# Substitutions in a minibinder against UPF0102 protein FB391_2121

The target was UPF0102 protein FB391_2121.

Target sequence: MPQPGVRAPATARDDAGMADKDDLGHAGEDRAARYFSDLGYTILARNWRCRAGEIDLVVADARTVVVVEVKTRRGVDFGHPFEAIDARKRARLWRLAAAWAAEHREAVQGRRLRIDAIGLTGPLPATAALEHLVDVEVP

Starting binder sequence: MLSRREKEELIERAYKTLEKMLEITDDYEEELERKKREGGGVSKEELERLEEILMEMQLKFVRFYFFIRELERQ

Predicted starting complex, target first:
């Protein structure tokens, strides 16, 4: 099935505010968005905020809506980017996914909801090693 | 035996209930974070226990959400 006919607006890119250290996180999110776009997903939301927190990225194809958590390893971290996805973090991610889905019922109707994580390891997000953890489990 | 209308009403009620549950737990989580910053009369251990209980509740709400989605698909 082709992707839904939703066109991302031209301003969906995070061009605004690229001026300082916090922009490294946005660069990682840009890299993740590109990765999913290359796989044929449509970007539904970026940096979506609610009372419970923020979702980095929401993407979809014809069958699935994927809530994406993006993690970037800094030079001081000796562990794999996914080492910190414990039960508490998974619970929070799933609560955020449920909140998004409740506000966007048309987007999730007929589709499954999934959470993925993208890990970026390296000094620059554009060249970082990218790892994709599919389907983060409910704790 | 539920009619189609009764099933649809139950599902809609369940979604509204979930929205209220998420709002209540969001309110409480904000209170706990405030207490942690301010260092009120609640000990660190008590705050951690409350956070664990809150997490367990939130997981049940997530499971409830997925159950509603399965009912809607049928």
């Amino acid at each position: 099935m082709p992707q839904p006919g939703v066109r991302a607006p031209a301003t969906a890119r995070d061009d605004a505010g690229m001026a300082d250290k916090d922009d490294l996180g946005h660069a990682g999110e840009d890299r993740a968005a590109r990765y999913f776009s290359d796989l044929g997903y449509t970007i539904l939301a970026r940096n979506w905020r609610c009372r419970a927190g923020e979702i980095d990225l929401v993407v979809a194809d014809a069958r699935t809506v994927v809530v994406v958590e993006v993690k970037t390893r800094r030079g001081v971290d000796f562990g794999h980017p996914f080492e910190a996805i414990d039960a508490r973090k998974r619970a929070r991610l799933w609560r955020l996914a449920a909140a998004w889905a409740a506000e966007h019922r048309e987007a999730v109707q007929g589709r499954r909801l999934r959470i993925d994580a993208i890990g970026l390891t390296g000094p620059l997000p554009a060249t970082a090693a990218l790892e994709h953890l599919v389907d983060v489990e409910v704790p | 035996m539920l009619s189609r209308r009764e099933k649809e009403e139950l599902i809609e009620r369940a979604y509204k209930t979930l929205e209220k549950m998420l709002e209540i737990t969001d309110d409480y989580e904000e209170e706990l974070e405030r207490k942690k910053r301010e260092g009120g009369g609640v000990s660190k251990e008590e705050l951690e226990r409350l956070e664990e209980i809150l997490m367990e509740m939130q997981l049940k709400f997530v499971r409830f959400y997925f159950f509603i989605r399965e009912l809607e698909r049928q």

All structures were generated by modelling, and every effect on binding was predicted from them rather than measured.

## 1. E23W+Y65V

Following E23W+Y65V, predicted binding was reduced relative to the starting design, which remained the reference, the best design so far. On the binder's first helix, Glu23 had only grazed target Arg51, while Tyr65 on the second lay against target Ala98 and Ala101. The variant could not be placed reliably on the target. Valine may have been too short to cover those alanines, though the bulky new tryptophan could also have been responsible.

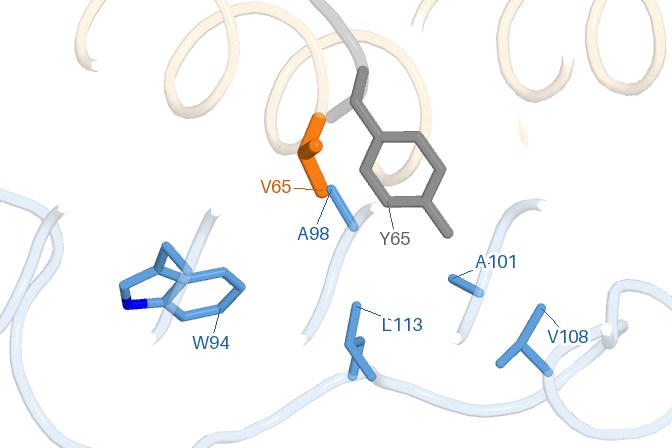
Y65V near target Trp94, Ala98 and Ala101, with the old side chain in gray, the new one in orange and target residues in blue. Here and below, any dashes link polar atoms that lie close in one sampled model; the discussion ignores those that don't recur across predictions.

## 2. Y65N

A single change, Y65N, was made to the binder, and the computed outcome was a decline in binding. No dependable bound arrangement emerged. Alanines leave room for a large neighbour, so target Ala98 and Ala101 probably suited the broad tyrosine ring better than a small polar amide.

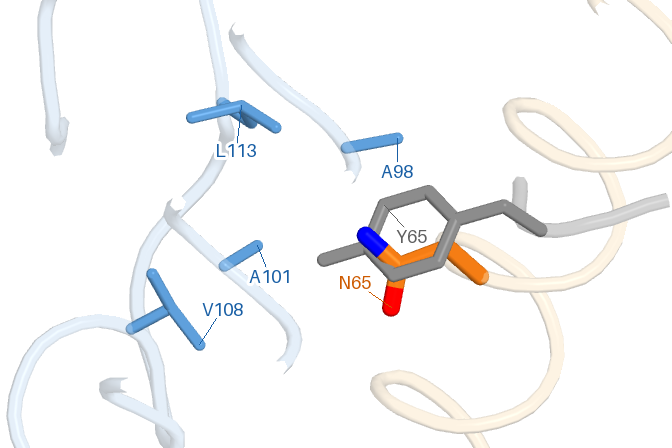
Y65N beside target Ala98, Ala101, Val108 and Leu113.

## 3. E19K+E72V

The predicted affinity of the E19K+E72V variant came out behind that of the reference. Binder Glu19 had no consistent partner, but Glu72, late in the second helix, had formed a salt bridge with target Arg105. The variant's placement was uncertain. Both substitutions made the binder more positive, a plausible handicap against a surface rich in arginine.

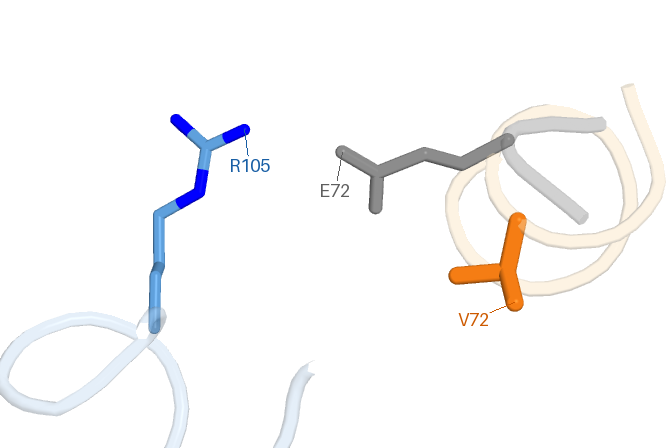
E72V near target Arg105, with the variant overlaid on the earlier design's pose.

## 4. E30H+E72Q

When the binder took on E30H+E72Q, the modelled result was weaker binding. Binder Glu30 had merely brushed target Arg51, so the ion pair between Glu72 and target Arg105 seemed the greater sacrifice: glutamine keeps the size of glutamate but lacks its charge. With two substitutions and no trustworthy complex, that reading stayed tentative.

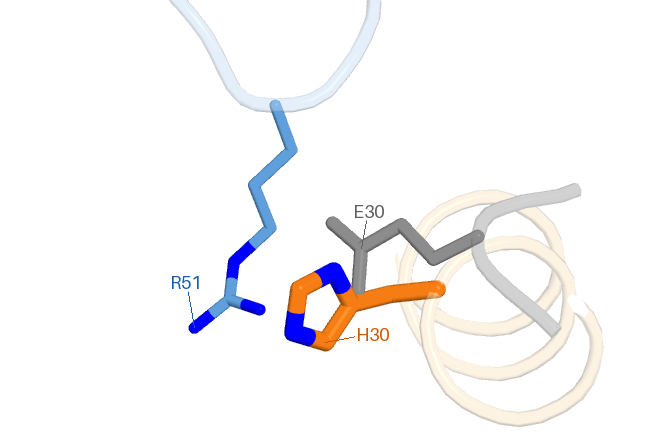
E30H next to target Arg51.

## 5. M55A+Y65K

After M55A+Y65K, computed binding to the target was reduced. On the binder's second helix, Met55 had rested against target Arg88 and Ala91, and Tyr65 against target Ala98 and Ala101. The variant found no convincing position. Shortening one side chain and replacing the other's ring with a charged chain probably removed useful packing, in unknown proportions.

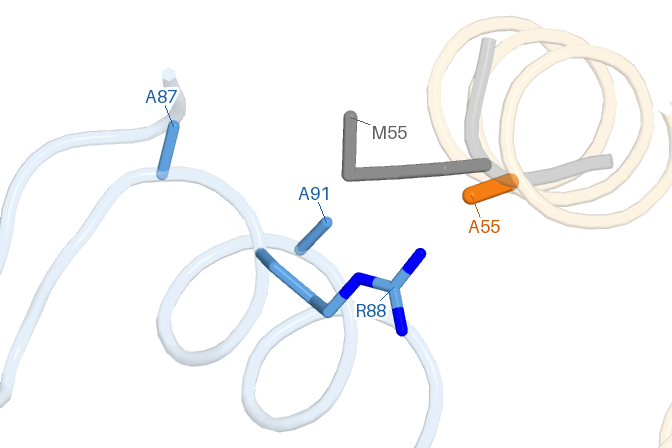
M55A near target Ala87, Arg88 and Ala91, with the variant superimposed on the earlier design's pose.

## 6. E30F+F66L

The binder received E30F+F66L, and the predicted outcome was essentially no change, so the reference stood. Binder Phe30 skimmed target Arg51 much as the glutamate had. Leu66 kept the phenylalanine's contact with target Trp94 but not with Leu113, and binder Leu22 lost its contact with target Arg95. In this pairing, at least, a branched hydrophobic side chain appeared to be an adequate neighbour for the tryptophan.

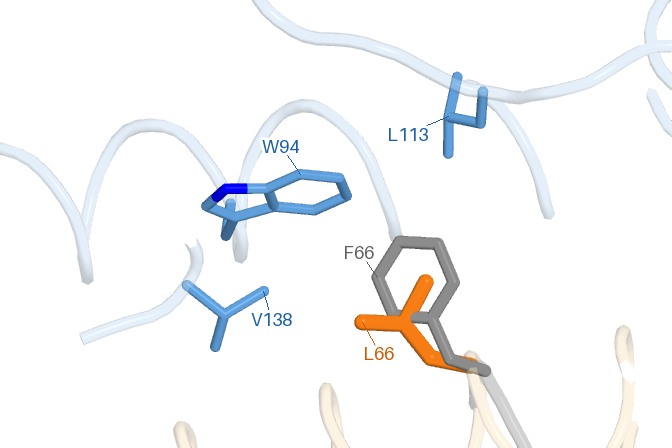
F66L among target Trp94, Leu113 and Val138.

## 7. D26Q+E29N

Set against the reference, D26Q+E29N fell behind in predicted affinity. On the binder's first helix, Asp26 had touched target Ala52 and paired with Arg95, while binder Glu29 had bridged to target Arg92 and Arg95. The variant's binding mode was unresolved. Amides can form hydrogen bonds but cannot offset an arginine's charge, which may explain the decline.

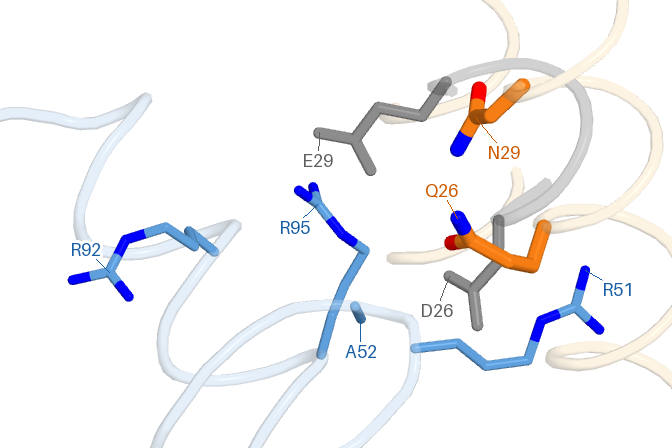
D26Q+E29N with target Arg51, Ala52, Arg92 and Arg95.

## 8. Q74M

When the binder took on Q74M, the result was a large improvement in predicted binding, and this variant became the reference. Neither glutamine nor methionine made a lasting target contact from this position, the binder's last residue, just beyond the second helix. Elsewhere, binder Glu29 lost its salt bridge to target Arg95. The contacts did not explain the gain.

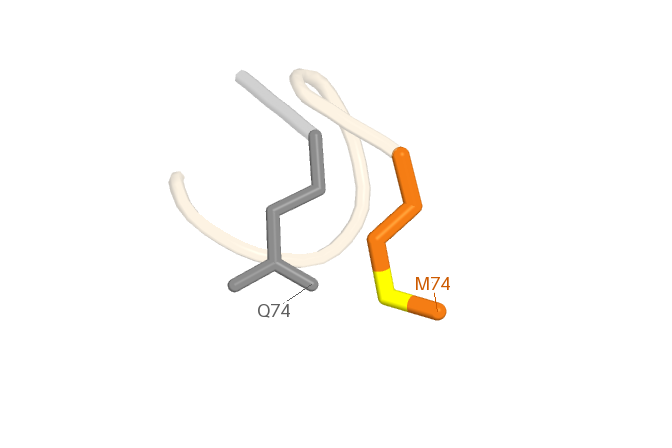
Q74M, with no target residue near enough to be drawn.

## 9. E52D

Following E52D, predicted binding was greatly reduced from that of the new reference. Glu52, on the binder's second helix, had scarcely reached target Arg88, whereas the shorter aspartate formed a salt bridge with it. Binder Glu29 also regained its bridge to target Arg95. These apparently helpful contacts left the decline unexplained, a warning against judging a design by its ion pairs alone.

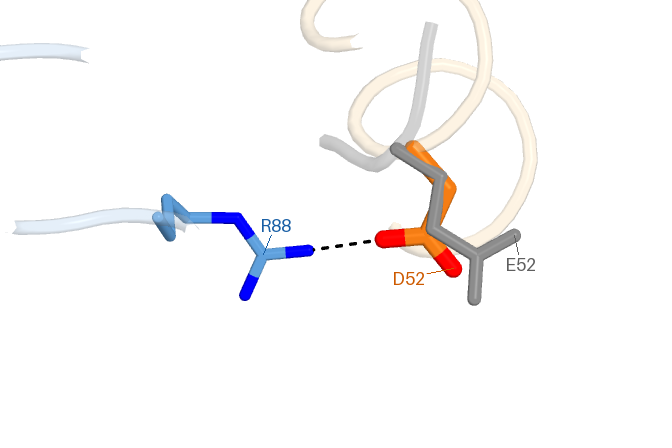
E52D beside target Arg88.

## 10. I24A+D26E

The substitutions I24A+D26E were made in the first helix, and the computed outcome was a steep decline in binding. Binder Ile24 had no regular target contact, while Asp26 in this reference leaned on target Arg51 and paired with Arg95. No reliable complex was obtained. The longer acid might have fitted poorly, or losing isoleucine might have loosened the binder's own packing.

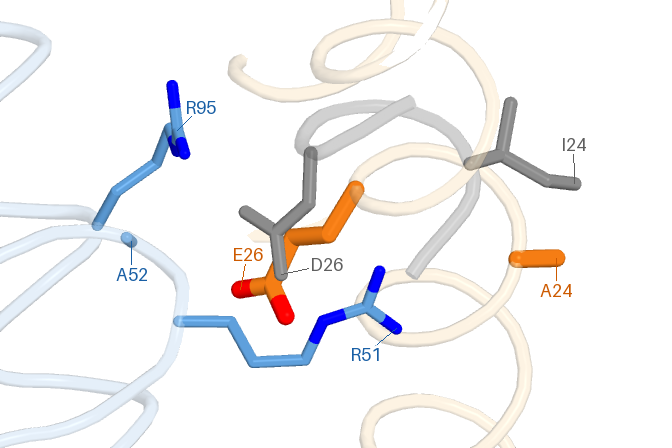
I24A+D26E near target Arg51, Ala52 and Arg95.

## 11. D26E+E51A

The modelled affinity of D26E+E51A came out far behind that of the reference. Glu51, on the binder's second helix, had made only glancing contact with target Arg88, and the variant could not be positioned with confidence. Suspicion fell on lengthening binder Asp26 beside target Arg51 and Arg95, a change shared with the previous variant, although neither pair isolated it.

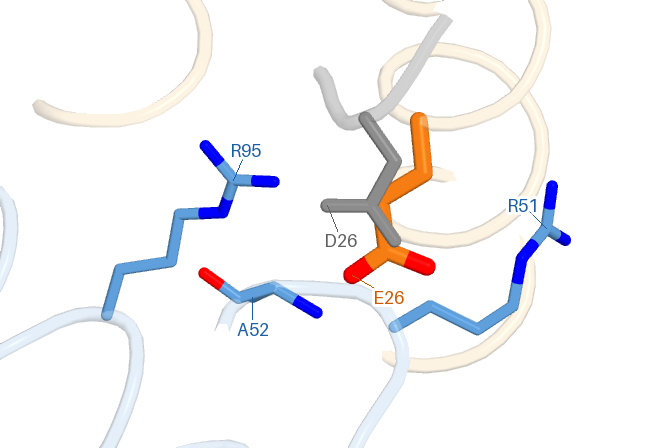
D26E facing target Arg51, Ala52 and Arg95.

## 12. F66M

Giving the binder F66M resulted in a large loss of predicted binding. Methionine still lay against target Trp94, and binder Arg73 gained contact with target Arg112. Farther away, binder Tyr15 parted from target Ala102, and binder Met55 from target Ala87. Since leucine had been tolerated here in another background, loss of the ring seemed an incomplete explanation; the more flexible methionine may have seated the helices less well.

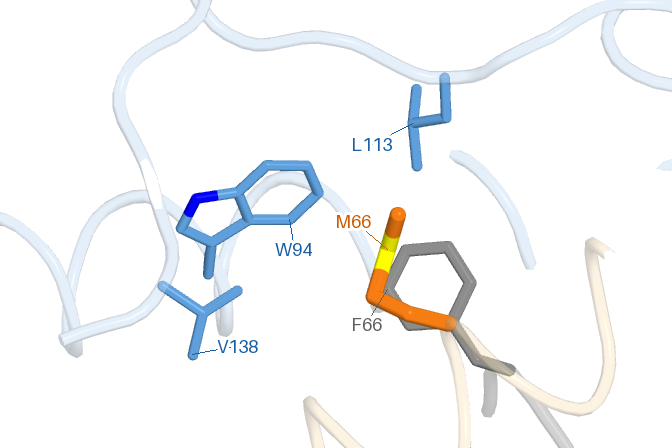
F66M alongside target Trp94, Leu113 and Val138.

## 13. D26E

Following D26E alone, computed binding was sharply reduced. The variant had no well-defined placement, so the fate of binder Asp26's contacts with target Arg51 and Arg95 could not be read. The charge was unchanged, suggesting that one extra methylene group was hard to accommodate among this reference's surrounding side chains.

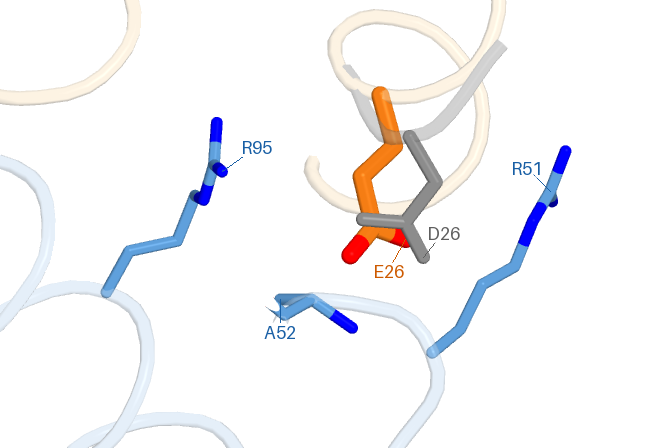
D26E with target Arg51, Ala52 and Arg95.

## 14. S43T+M55A

The binder was altered by S43T+M55A, and the predicted outcome was much weaker binding. Ser43 sat in a binder loop without a steady target partner, whereas Met55 had spread across target Ala87, Arg88 and Ala91. The new complex was too uncertain to interpret. Lost methionine packing was the likelier cause, consistent with variant 5, but M55A came with another substitution both times.

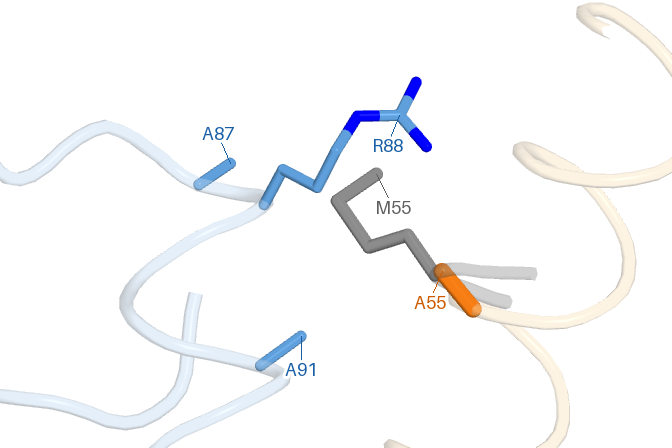
M55A opposite target Ala87, Arg88 and Ala91.

## 15. E52N+Q58K

In expected affinity, E52N+Q58K came out far behind the reference. Binder Asn52 gained a hydrogen bond to target Arg88. Midway along the second helix, Gln58 had nestled against target Ala91 and Arg95; lysine kept only the arginine contact, bringing two positive charges together. That repulsion plausibly hurt, although an acid was removed too and other contacts shifted, with binder Asp26 no longer resting on target Arg51.

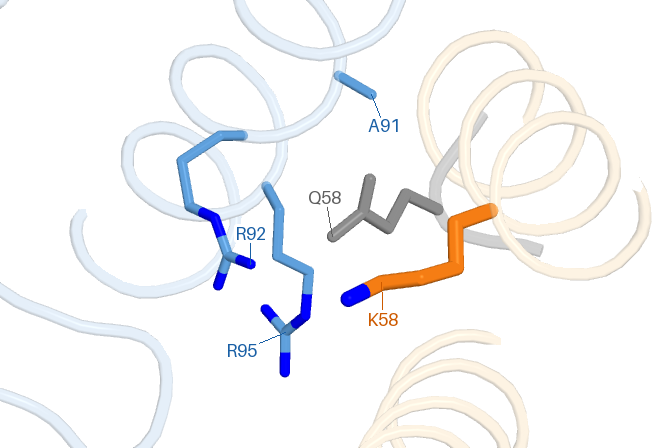
Q58K near target Ala91, Arg92 and Arg95.

## 16. D26E+Q58S

When the binder took on D26E+Q58S, the result was improved predicted binding, and both substitutions joined Q74M in the reference. Binder Glu26 lay against target Arg51 and Ala52, its salt bridge now going to Arg51 instead of Arg95. Binder Ser58 retained the contacts with target Ala91 and Arg95 and added a hydrogen bond to the latter. That arginine also gained packing from binder Thr25 and a salt bridge from binder Glu29.

Because D26E alone had fared so poorly, its effect evidently depended on position 58. The small serine may have let target Arg95 settle among new partners while the longer acid turned elsewhere. Q58S was not tested alone.

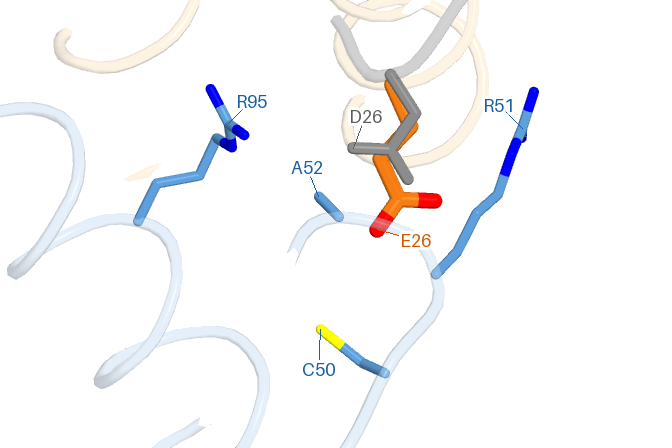
D26E amid target Cys50, Arg51, Ala52 and Arg95.

## 17. E26A+E29R

Following E26A+E29R, modelled binding fell far below that of the updated reference. Binder Ala26 still touched target Arg51 but could not form a salt bridge. Arg29 replaced the bridges to target Arg92 and Arg95 with a positive charge near Arg95, and binder Glu48 lost its bridge to target Arg88. Together, the substitutions probably spoiled the charge match across this patch.

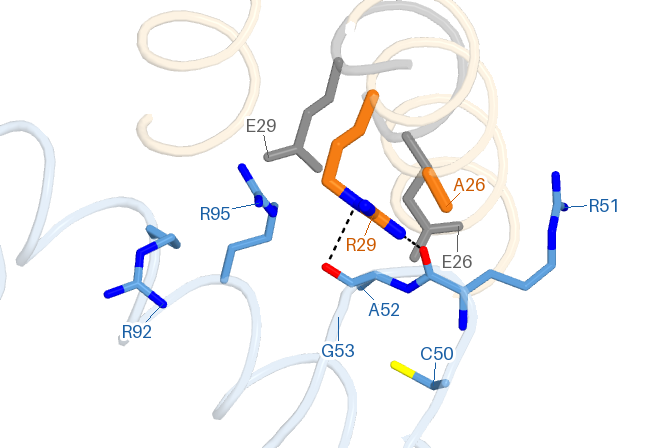
E26A+E29R near target Arg51, Ala52, Arg92 and Arg95.

## 18. E12I+F61W

The pair E12I+F61W was introduced, and the computed outcome was a decline in binding. On the binder's first helix, Glu12 had paired with target Arg105, which isoleucine hardly reached. On the second, Phe61 had fitted against target Arg95, Ala98 and Ala99, whereas tryptophan, perhaps too bulky, held no stable target contact. Either loss could have mattered, and new salt bridges to target Arg88 and Arg95 apparently did not compensate.

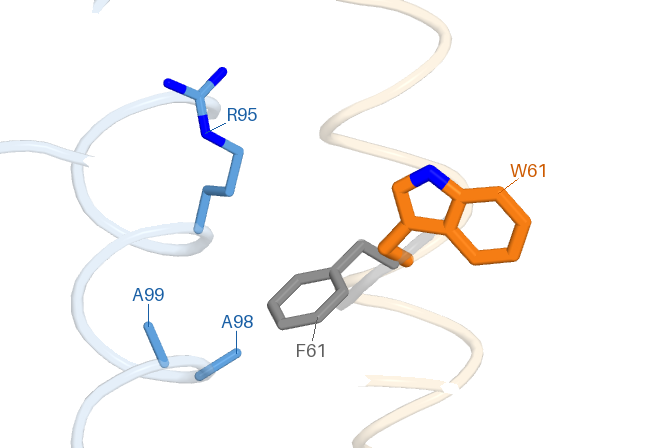
F61W beside target Arg95, Ala98 and Ala99.

## 19. E23D+R69Y

The predicted affinity of E23D+R69Y trailed far behind that of the reference. Binder Arg69, on the second helix, had hydrogen-bonded to the backbone of target Val108 and Arg111. Tyrosine kept the Arg111 bond but only rested against Val108. Binder Asp23 gained a salt bridge and a backbone hydrogen bond with target Arg51, other ion pairs rearranged, and binder Ser58 and Leu59 lost contact with target Ala91. Arginine's ability to donate several hydrogen bonds may have held the helix in place, though the two substitutions were not separated.

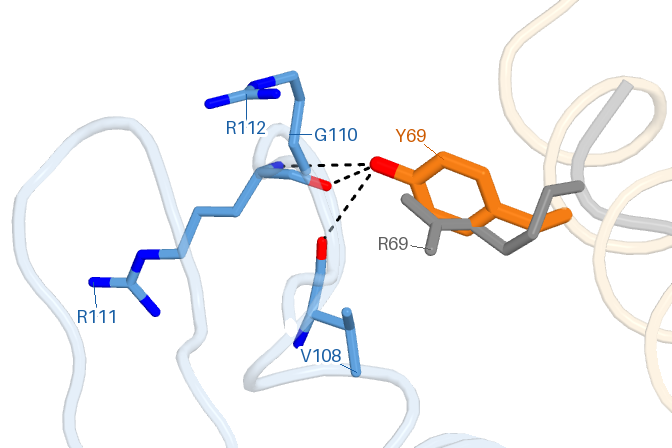
R69Y with target Val108, Gly110, Arg111 and Arg112.

## The resulting design and what the target favored

The best design overall was variant 16, carrying D26E+Q58S+Q74M. It had a confidently modelled interface and was predicted to bind far better than the start.

Final binder sequence: MLSRREKEELIERAYKTLEKMLEITEDYEEELERKKREGGGVSKEELERLEEILMEMSLKFVRFYFFIRELERM

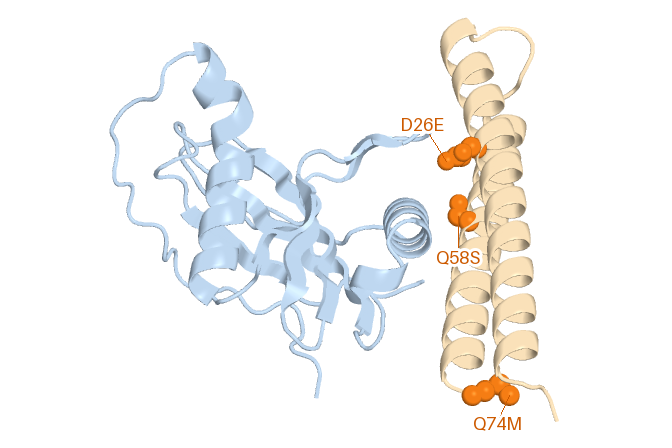
The whole final complex, with the target in pale blue, the binder in pale orange and side chains that differ from the start as orange spheres.

The predictions favored acids facing the target's arginines: binder Glu26, Asp27 and Glu30 at target Arg51, Glu29 at target Arg92 and Arg95, Glu48 at target Arg88, and Glu12 at target Arg105. Binder Glu72 also seemed worth keeping, although it was only changed in pairs. Length mattered as well as charge, since glutamate at binder position 26 was favored only alongside Ser58.

Along the target's alanine-rich helix, the favored design offered substantial packing side chains, including binder Tyr15, Leu22, Met55, Leu59, Phe61 and Tyr65, with Val62 and Phe66 against target Trp94. Single substitutions gave the most direct support for Tyr65 and Phe66. Binder Arg69 supplied hydrogen bonds to the target backbone, and Met74 was preferred for reasons the contacts did not reveal.

The predictions argued against positive charges near target Arg95, smaller side chains at binder positions 55 and 65, tryptophan at 61, methionine at 66 and aspartate at 52, though several of these warnings rested on paired substitutions. Added salt bridges were no guarantee of better predicted binding, and even a conservative substitution had to be judged together with its neighbours.